# Nanobody substitutions against a transcriptional regulator

Target, a transcriptional regulator (possibly a single domain): MIPTIRIIPRDVVAEKLAIAPAVLIRYEDRGLVHAVREGDVEGYSPTEVRRIWTILSFQRDLGINLAGVETILKLRDQMAQVHRRLDSFTRELRDLIERDSGSDFDSGSDVETDA

Starting nanobody, numbered sequentially along its chain: QVQLVESGGGLVQAGDSLRLSCAASGRTFSNAIMGWFRQALGKEREFVAVIGGSGRSTYYTDSVKGRFTISRDNAKNTVYLQMNSLKPEDTAVYYCARIDLDGDDGFTDKDIENYWGQGTQVTVSS

Here is the predicted structure of the unmutated complex.
């Protein structure tokens, strides 16, 4: 299997977003985005470019400082992990209910899921 | 307060190597983004290279890619520029800079304030 990675060079990204390259280095240094290297070129995947754009939008359009953006992005990542763990836990719980033949997990008779 | 002192400049021949050093004093060097700039006679100061606080991320202007390497030793509060395969076009005063992205959230070269050293002359003869 041969992986195909399209990267956009750092200088192209900086030019298109009208930012100094040092801003990109700051984002990398903070762990907010990750550069990849392909041969002599260092740059970003399209996914990382969209993440850079999101960070800039928070800073320039919403006036959130970089520490605040960092926190927002960490919280988003944590929420996604919690969602995955909850999905996994829900599947385990459903399996237990099916084996036990019971409906004892329903704690309220007037709480119904509509169809 | 940050003071930056460059050293290691000199007169060399084309194809030679030089290593510039920039010793920094002050409280916050270890997380600071550091860079090298240069100014040739009669020209504006131009960007050469930048390095992140941890040393993991670097960026170079096109004309020096593959020949110059920026590095740092945070225990010594020192930034280096290893310059290999030097060309007469590299002749300039080289300035170390602390790039101040922490005070103002500047996004363009015009908005970013740098703290400059005094510079060290590099002269490359053909």
């Amino acid at each position: 299997m041969i992986p195909t990675i399209r990267i956009i060079p750092r200088d192209v990204v900086a030019e298109k977003l009208a930012i100094a390259p040092a801003v990109l280095i700051r984002y990398e240094d903070r762990g907010l985005v990750h550069a990849v290297r392909e041969g002599d070129v260092e740059g970003y995947s399209p996914t990382e470019v969209r993440r850079i754009w999101t960070i800039l939008s928070f800073q320039r359009d919403l006036g959130i400082n970089l520490a605040g953006v960092e926190t927002i992005l960490k919280l988003r990542d944590q929420m996604a992990q919690v969602h995955r763990r909850l999905d996994s836990f829900t599947r385990e719980l459903r399996d237990l209910i099916e084996r036990d033949s019971g409906s004892d997990f329903d704690s309220g008779s007037d709480v119904e899921t509509d169809a | 307060q940050v003071q930056l002192v460059e050293s290691g400049g000199g007169l060399v021949q084309a194809g030679d190597s030089l290593r510039l050093s920039c010793a920094a004093s002050g409280r916050t060097f270890s997380n600071a983004i550091m860079g090298w700039f240069r100014q040739a006679l009669g020209k504006e100061r131009e960007f050469v290279a930048v390095i992140g606080g941890s040393g993991r991320s670097t960026y170079y202007t096109d004309s020096v890619k593959g020949r110059f390497t920026i590095s740092r030793d945070n225990a010594k509060n020192t930034v280096y520029l290893q310059m290999n395969s030097l060309k007469p076009e590299d002749t300039a005063v080289y300035y170390c800079a602390r790039i101040d992205l922490d005070g103002d959230d500047g996004f363009t070269d015009k908005d970013i304030e740098n703290y400059w050293g005094q510079g060290t002359q590099v002269t490359v003869s053909s």

Every structure and substitution effect described here comes from computer prediction, not from measurement.

## Design 1

Q: In the starting nanobody, Gly53 (CDR2) hydrogen-bonds through its backbone to target Asp29. In CDR3, Phe107 shares a backbone hydrogen bond with target Ala20 and rests against Val23, Leu56, Gln59 and Arg60, while Thr108 grazes target Ala18 and Ala20. What does G53S + F107S + T108R do?

A: It ranks lower than the start. Ser53 adds a side-chain hydrogen bond to target Asp29, but Ser107 only brushes the target and Arg108 finds no lasting partner. Losing the ring's nonpolar packing is a plausible cause, though untested alone.

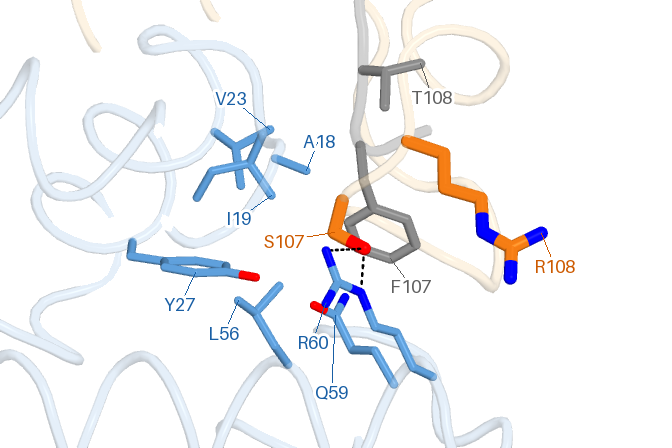
F107S + T108R near target Val23, Leu56, Gln59 and Arg60, with old side chains gray, new ones orange and target residues blue. These views use one predicted model apiece and draw its polar contacts as dashes; the text goes by what most predictions agree on, which may be fewer bonds.

## Design 2

Q: Binder Ser57 (CDR2) lies against target Ile25 and hydrogen-bonds to Glu28. Tyr59 (CDR2) covers target Arg10, Asp11, Pro21 and Ile25, and Asp109 (CDR3) skims target Ala20. How does S57T + Y59F + D109A fare?

A: It is a far poorer predicted binder than the start, with no reliable placement on the target. Threonine's extra methyl might crowd position 57, but any of the substitutions could be responsible.

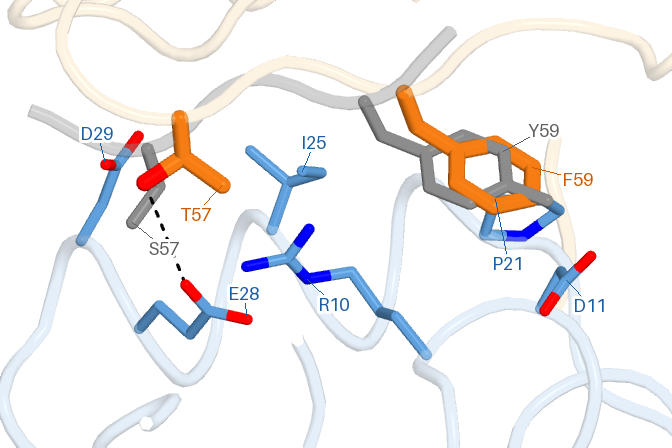
S57T + Y59F near target Arg10, Pro21, Ile25 and Glu28.

## Design 3

Q: Binder Ile33 (CDR1) leans on target Arg26, Tyr59 covers the patch around target Pro21, and Asp105 (CDR3) has no consistent contact. What follows from I33V + Y59P + D105T?

A: The design comes out far behind the start in the prediction, and its binding position is uncertain. Proline removes a backbone hydrogen-bond donor and may distort the strand leaving CDR2, although its effect is not isolated.

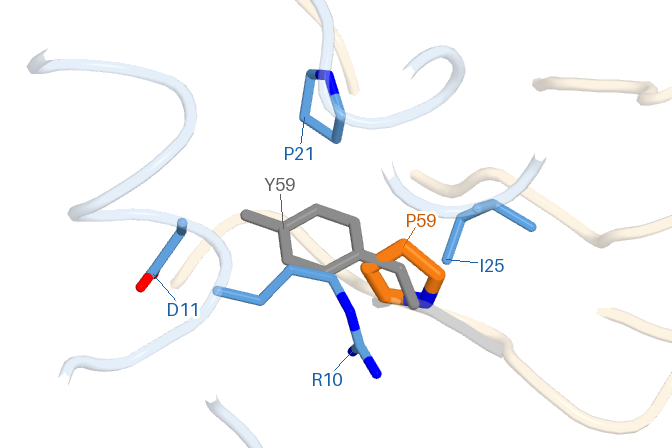
Y59P beside target Arg10, Asp11, Pro21 and Ile25.

## Design 4

Q: Binder Arg56 (CDR2) brushes target Glu28 and Asp29, Thr58's backbone hydrogen-bonds to target Arg10, and Asp102 (CDR3) forms a salt bridge with target Arg26. What about R56K + T58I + D102S?

A: These substitutions are predicted to weaken binding greatly, so the start remains the running best. No dependable complex emerges. Serine cannot keep the salt bridge, but that does not establish the cause.

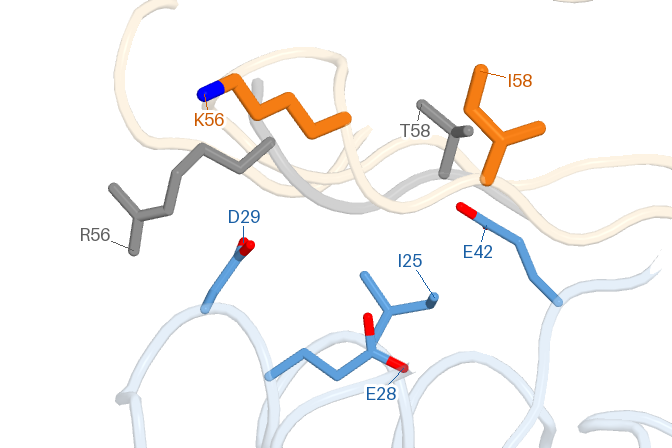
R56K + T58I near target Ile25, Glu28, Asp29 and Glu42.

## Design 5

Q: Binder Gly53 holds target Asp29 through its backbone. What happens with G53R alone?

A: It ranks far lower than the start and has no trustworthy pose. Although arginine complements aspartate's charge, this version of the nanobody apparently cannot accommodate it.

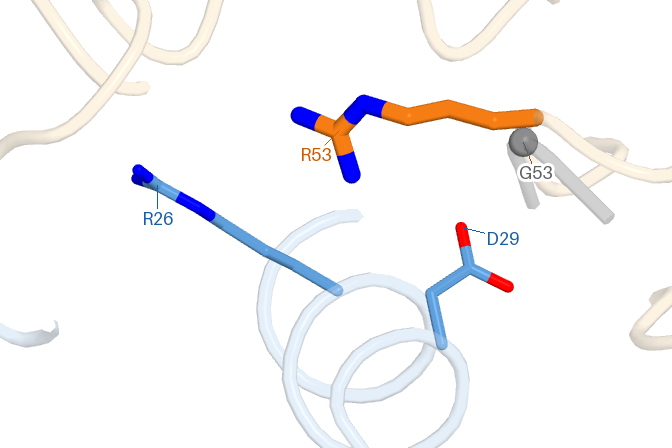
G53R beside target Arg26 and Asp29.

## Design 6

Q: Binder Gly52 (CDR2) makes only glancing contact with target Ile25 and Asp29. How does G52S compare with the start?

A: It is a poorer predicted binder. Ser52 presses against target Asp29 and hydrogen-bonds to it, so the contacts do not explain the decline. Perhaps the loop needs glycine's small size or flexibility.

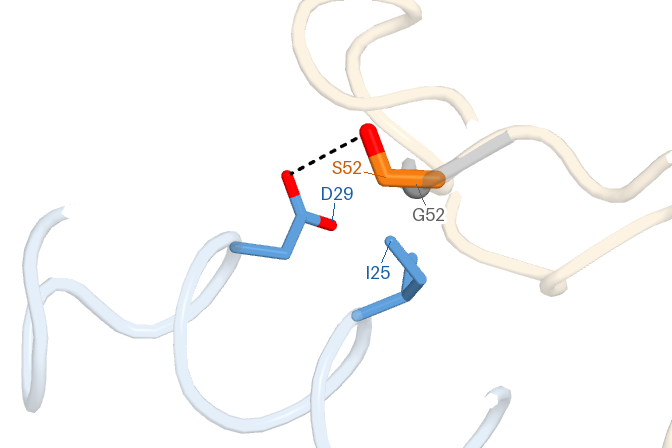
G52S beside target Ile25 and Asp29.

## Design 7

Q: Binder Asn31 (CDR1) has no stable contact, Ser54 (CDR2) hydrogen-bonds to target Asp29 through backbone and side chain, and Thr58's backbone binds target Arg10. Where does N31R + S54P + T58N rank?

A: About level with the start, which stays the running best. Arg31 remains unengaged, Pro54 trades hydrogen bonds for packing against target Asp29, and Asn58 keeps the backbone bond, which needs no particular side chain. Binder Ile33 replaces Tyr59 against target Ile25, and Asp102's salt bridge disappears. Gains and losses may cancel.

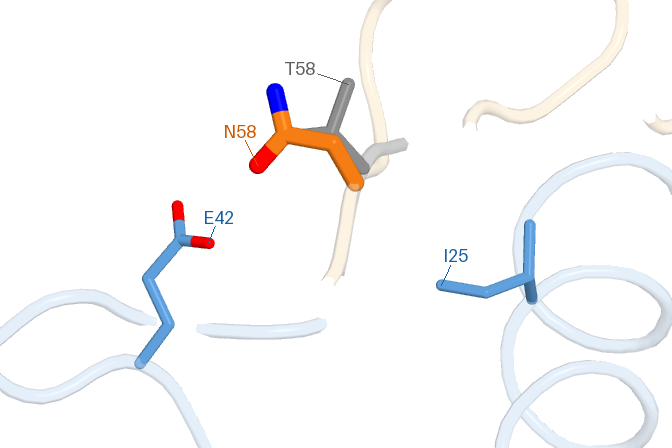
T58N near target Ile25 and Glu42.

## Design 8

Q: Binder Asn31 is unengaged, and Tyr59 covers target Arg10, Asp11, Pro21 and Ile25. Leu101 (CDR3) nestles against target Ala22, Val23 and Arg26, its backbone hydrogen-bonding to the last. What does N31S + Y59D + L101N do?

A: It comes out ahead in the prediction and becomes the running best. Ser31 grazes target Asp29, Asp59 lies against target Arg10 and Ile25, and Asn101 keeps only the backbone bond. Binder Ile33 reaches target Ile25 and framework Phe47 meets target Pro21, while Asp102 loses its salt bridge. Smaller side chains may let the nanobody settle differently, but no single substitution can be credited.

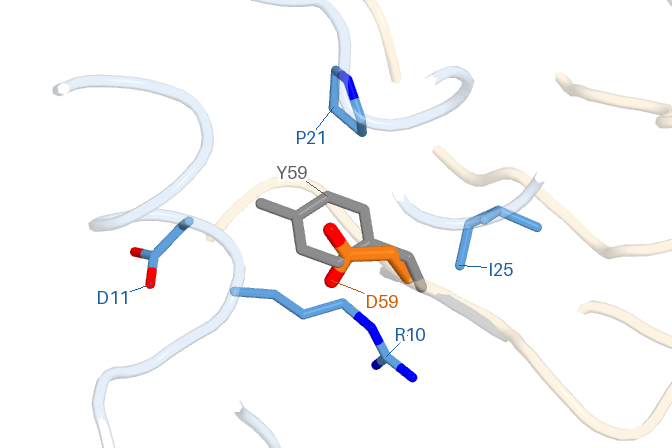
Y59D beside target Arg10, Asp11, Pro21 and Ile25.

## Design 9

Q: Binder Ile33 now sits against target Ile25 and Arg26. What is the effect of I33M?

A: Predicted binding weakens sharply relative to design 8, and the nanobody is no longer placed reliably. Methionine is also nonpolar, but its longer chain may not fit this arrangement of the loops.

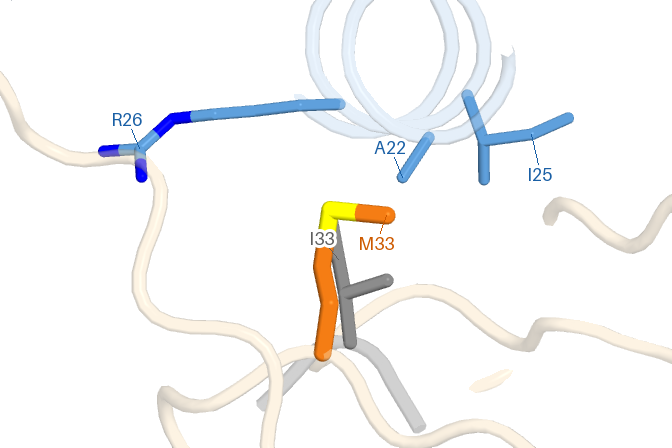
I33M beside target Ala22, Ile25 and Arg26.

## Design 10

Q: Binder Asp59 contacts target Arg10 and Ile25. How does D59S fare?

A: The prediction hardly changes, and design 8 remains the running best. Ser59 only skims target Arg10 and Pro21. Binder Val50 shifts from target Ile25 to Pro21, and binder Lys65 forms a salt bridge with target Asp11. A negative charge at 59 therefore seems dispensable here.

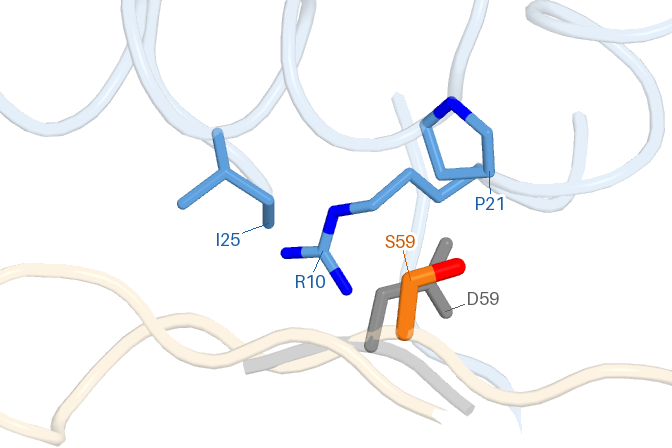
D59S near target Arg10, Pro21 and Ile25.

## Design 11

Q: Binder Gly53 still bonds to target Asp29 through its backbone, while Asp111 and Asn114 (CDR3) make no lasting contact. What does G53R + D111E + N114Y do to design 8?

A: The combination ranks higher and becomes the running best. Arg53 keeps the backbone bond, lies along target Asp29 and forms a salt bridge with it. Glu111 stays unengaged, and Tyr114 brushes target Ala20 and Ala22. Binder Asp104 gains a hydrogen bond to target Leu66's backbone, while Asp59 leaves target Ile25. The charge pair plausibly helps, but design 5 suggests that it depends on the accompanying or earlier substitutions.

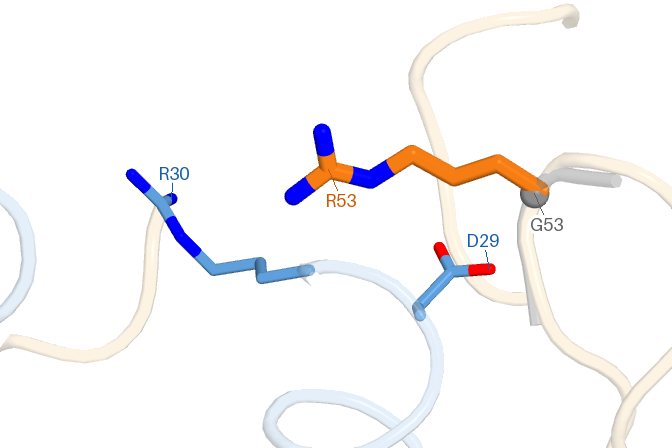
G53R beside target Asp29 and Arg30.

## Design 12

Q: In design 11, binder Ile33 still rests on target Ile25 and Arg26. What does I33M do here?

A: It is predicted to strengthen binding, making this the running best. Met33 spans target Ala22, Ile25, Arg26 and Asp29. Binder Asn101 moves its backbone bond from target Arg26 to Arg30, Asp59 regains target Ile25, and Asp104 eases away from target Asn65. The flexible side chain probably covers the helix face more fully. Since the same substitution ranks far lower in design 9, the changes from design 11 seem to make it usable.

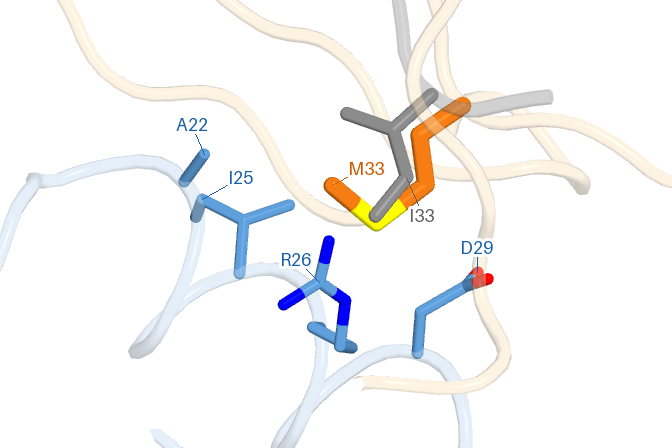
I33M against target Ala22, Ile25, Arg26 and Asp29.

## Design 13

Q: Binder Met33 spans that helix face, Asp59 touches target Arg10 and Ile25, and Asn101 lies against target Arg30 with a backbone bond. What follows from restoring the starting residues with M33I + D59Y + N101L?

A: This is a poorer predicted binder than design 12. Ile33 loses target Ala22 and Asp29, and Leu101 touches target Asp29 and Arg30 without the hydrogen bond. Tyr59 recovers its broad patch, and binder Lys65 and Asp102 pair with target Asp11 and Arg30, respectively, yet these gains do not compensate. Losing methionine probably contributes, as design 12 suggests.

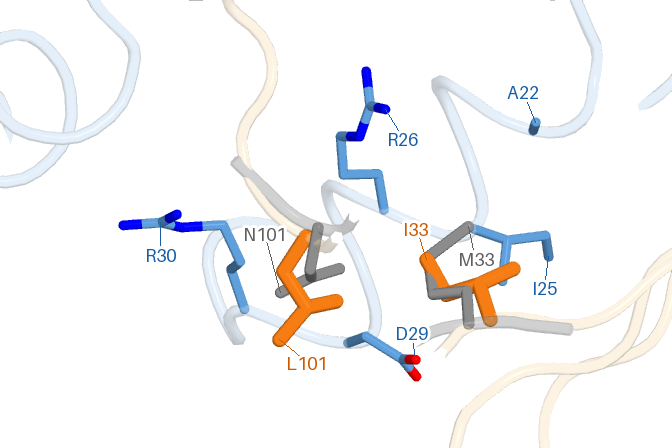
M33I + N101L near target Ala22, Ile25, Arg26, Asp29 and Arg30.

## Design 14

Q: In design 12's CDR3, Ile99 lightly touches target Ala22 and Arg26, Asp104 skims target Asn65 and Leu66, and Gly106 grazes target Val23 and Arg26. How does I99P + D104P + G106R compare?

A: It falls far behind in the prediction. Pro99 only brushes target Arg26, Pro104 loses contact, and Arg106 just reaches target Val23. Binder Asp100 loses its backbone bond to target Arg26, and Met33 and Asp59 lose some packing, although Asp105 gains a hydrogen bond to target Gln59 and Lys65 pairs with target Asp11. Adding prolines while removing a glycine probably reshapes the loop.

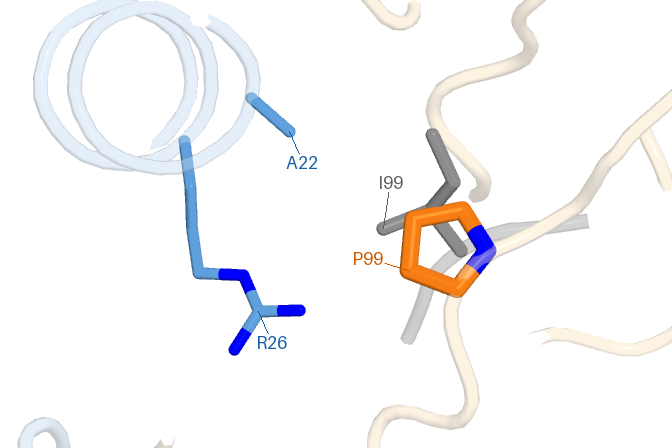
I99P near target Ala22 and Arg26.

## Design 15

Q: In design 12, binder Ser57 touches target Ile25 and hydrogen-bonds to Glu28, Asp105 forms a salt bridge with target Arg26, and Phe107 holds its original site by target Leu56. What does S57Y + D105Q + F107M do?

A: It ranks far lower, with no credible pose, and is not kept. Added bulk at 57, a lost charge at 105 and a lost ring at 107 could each contribute.

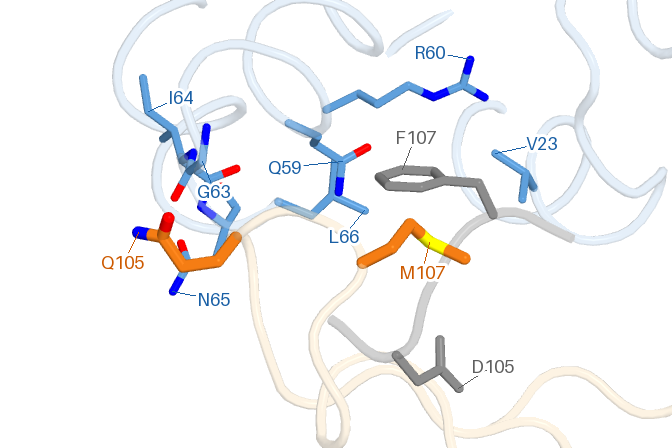
D105Q + F107M laid onto the earlier design's pose, near target Val23, Gln59, Arg60 and Leu66.

## What the predictions favor

Design 12 is the best overall. It carries N31S + I33M + G53R + Y59D + L101N + D111E + N114Y, ranks far higher than the start, and has a confidently modelled interface.

Its sequence: QVQLVESGGGLVQAGDSLRLSCAASGRTFSSAMMGWFRQALGKEREFVAVIGRSGRSTDYTDSVKGRFTISRDNAKNTVYLQMNSLKPEDTAVYYCARIDNDGDDGFTDKEIEYYWGQGTQVTVSS

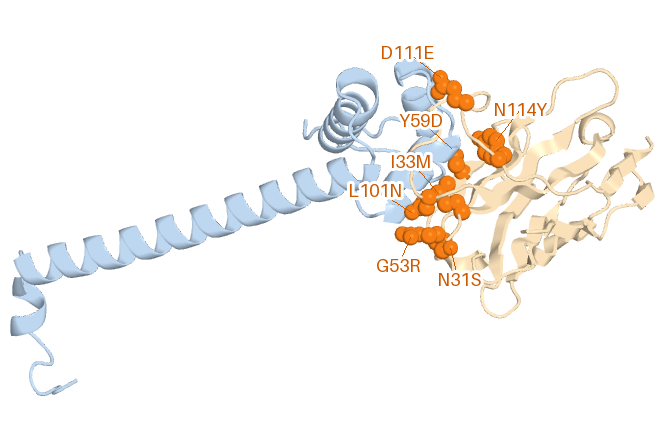
The final complex, with the target pale blue, the binder pale orange and side chains that differ from the start as orange spheres.

The predictions favor nonpolar cover for the target helix running from Pro21 to Arg30, supplied by binder Met33, Phe47 and Val50. They also favor retaining Phe107 against target Val23, Leu56, Gln59 and Arg60, although that ring is never replaced on its own.

Polar groups complete the modelled interface. Binder Arg53 pairs with target Asp29, Asp105 with target Arg26, and the small Ser57 hydroxyl with target Glu28. The binder's backbone at 58, 100, 101, 103 and 107 bonds to target Arg10, Arg26, Arg30, Gln59 and Ala20, respectively, so loop shape probably matters as much as side chains. Position 59 accepts a small polar residue, charged or not.

The predictions discourage replacing Gly52 with serine and, less certainly, enlarging position 57 or placing proline at 59 or within CDR3. They support Arg53 and Met33 only in the right surroundings, since each ranks far lower when added alone to an earlier version of the nanobody.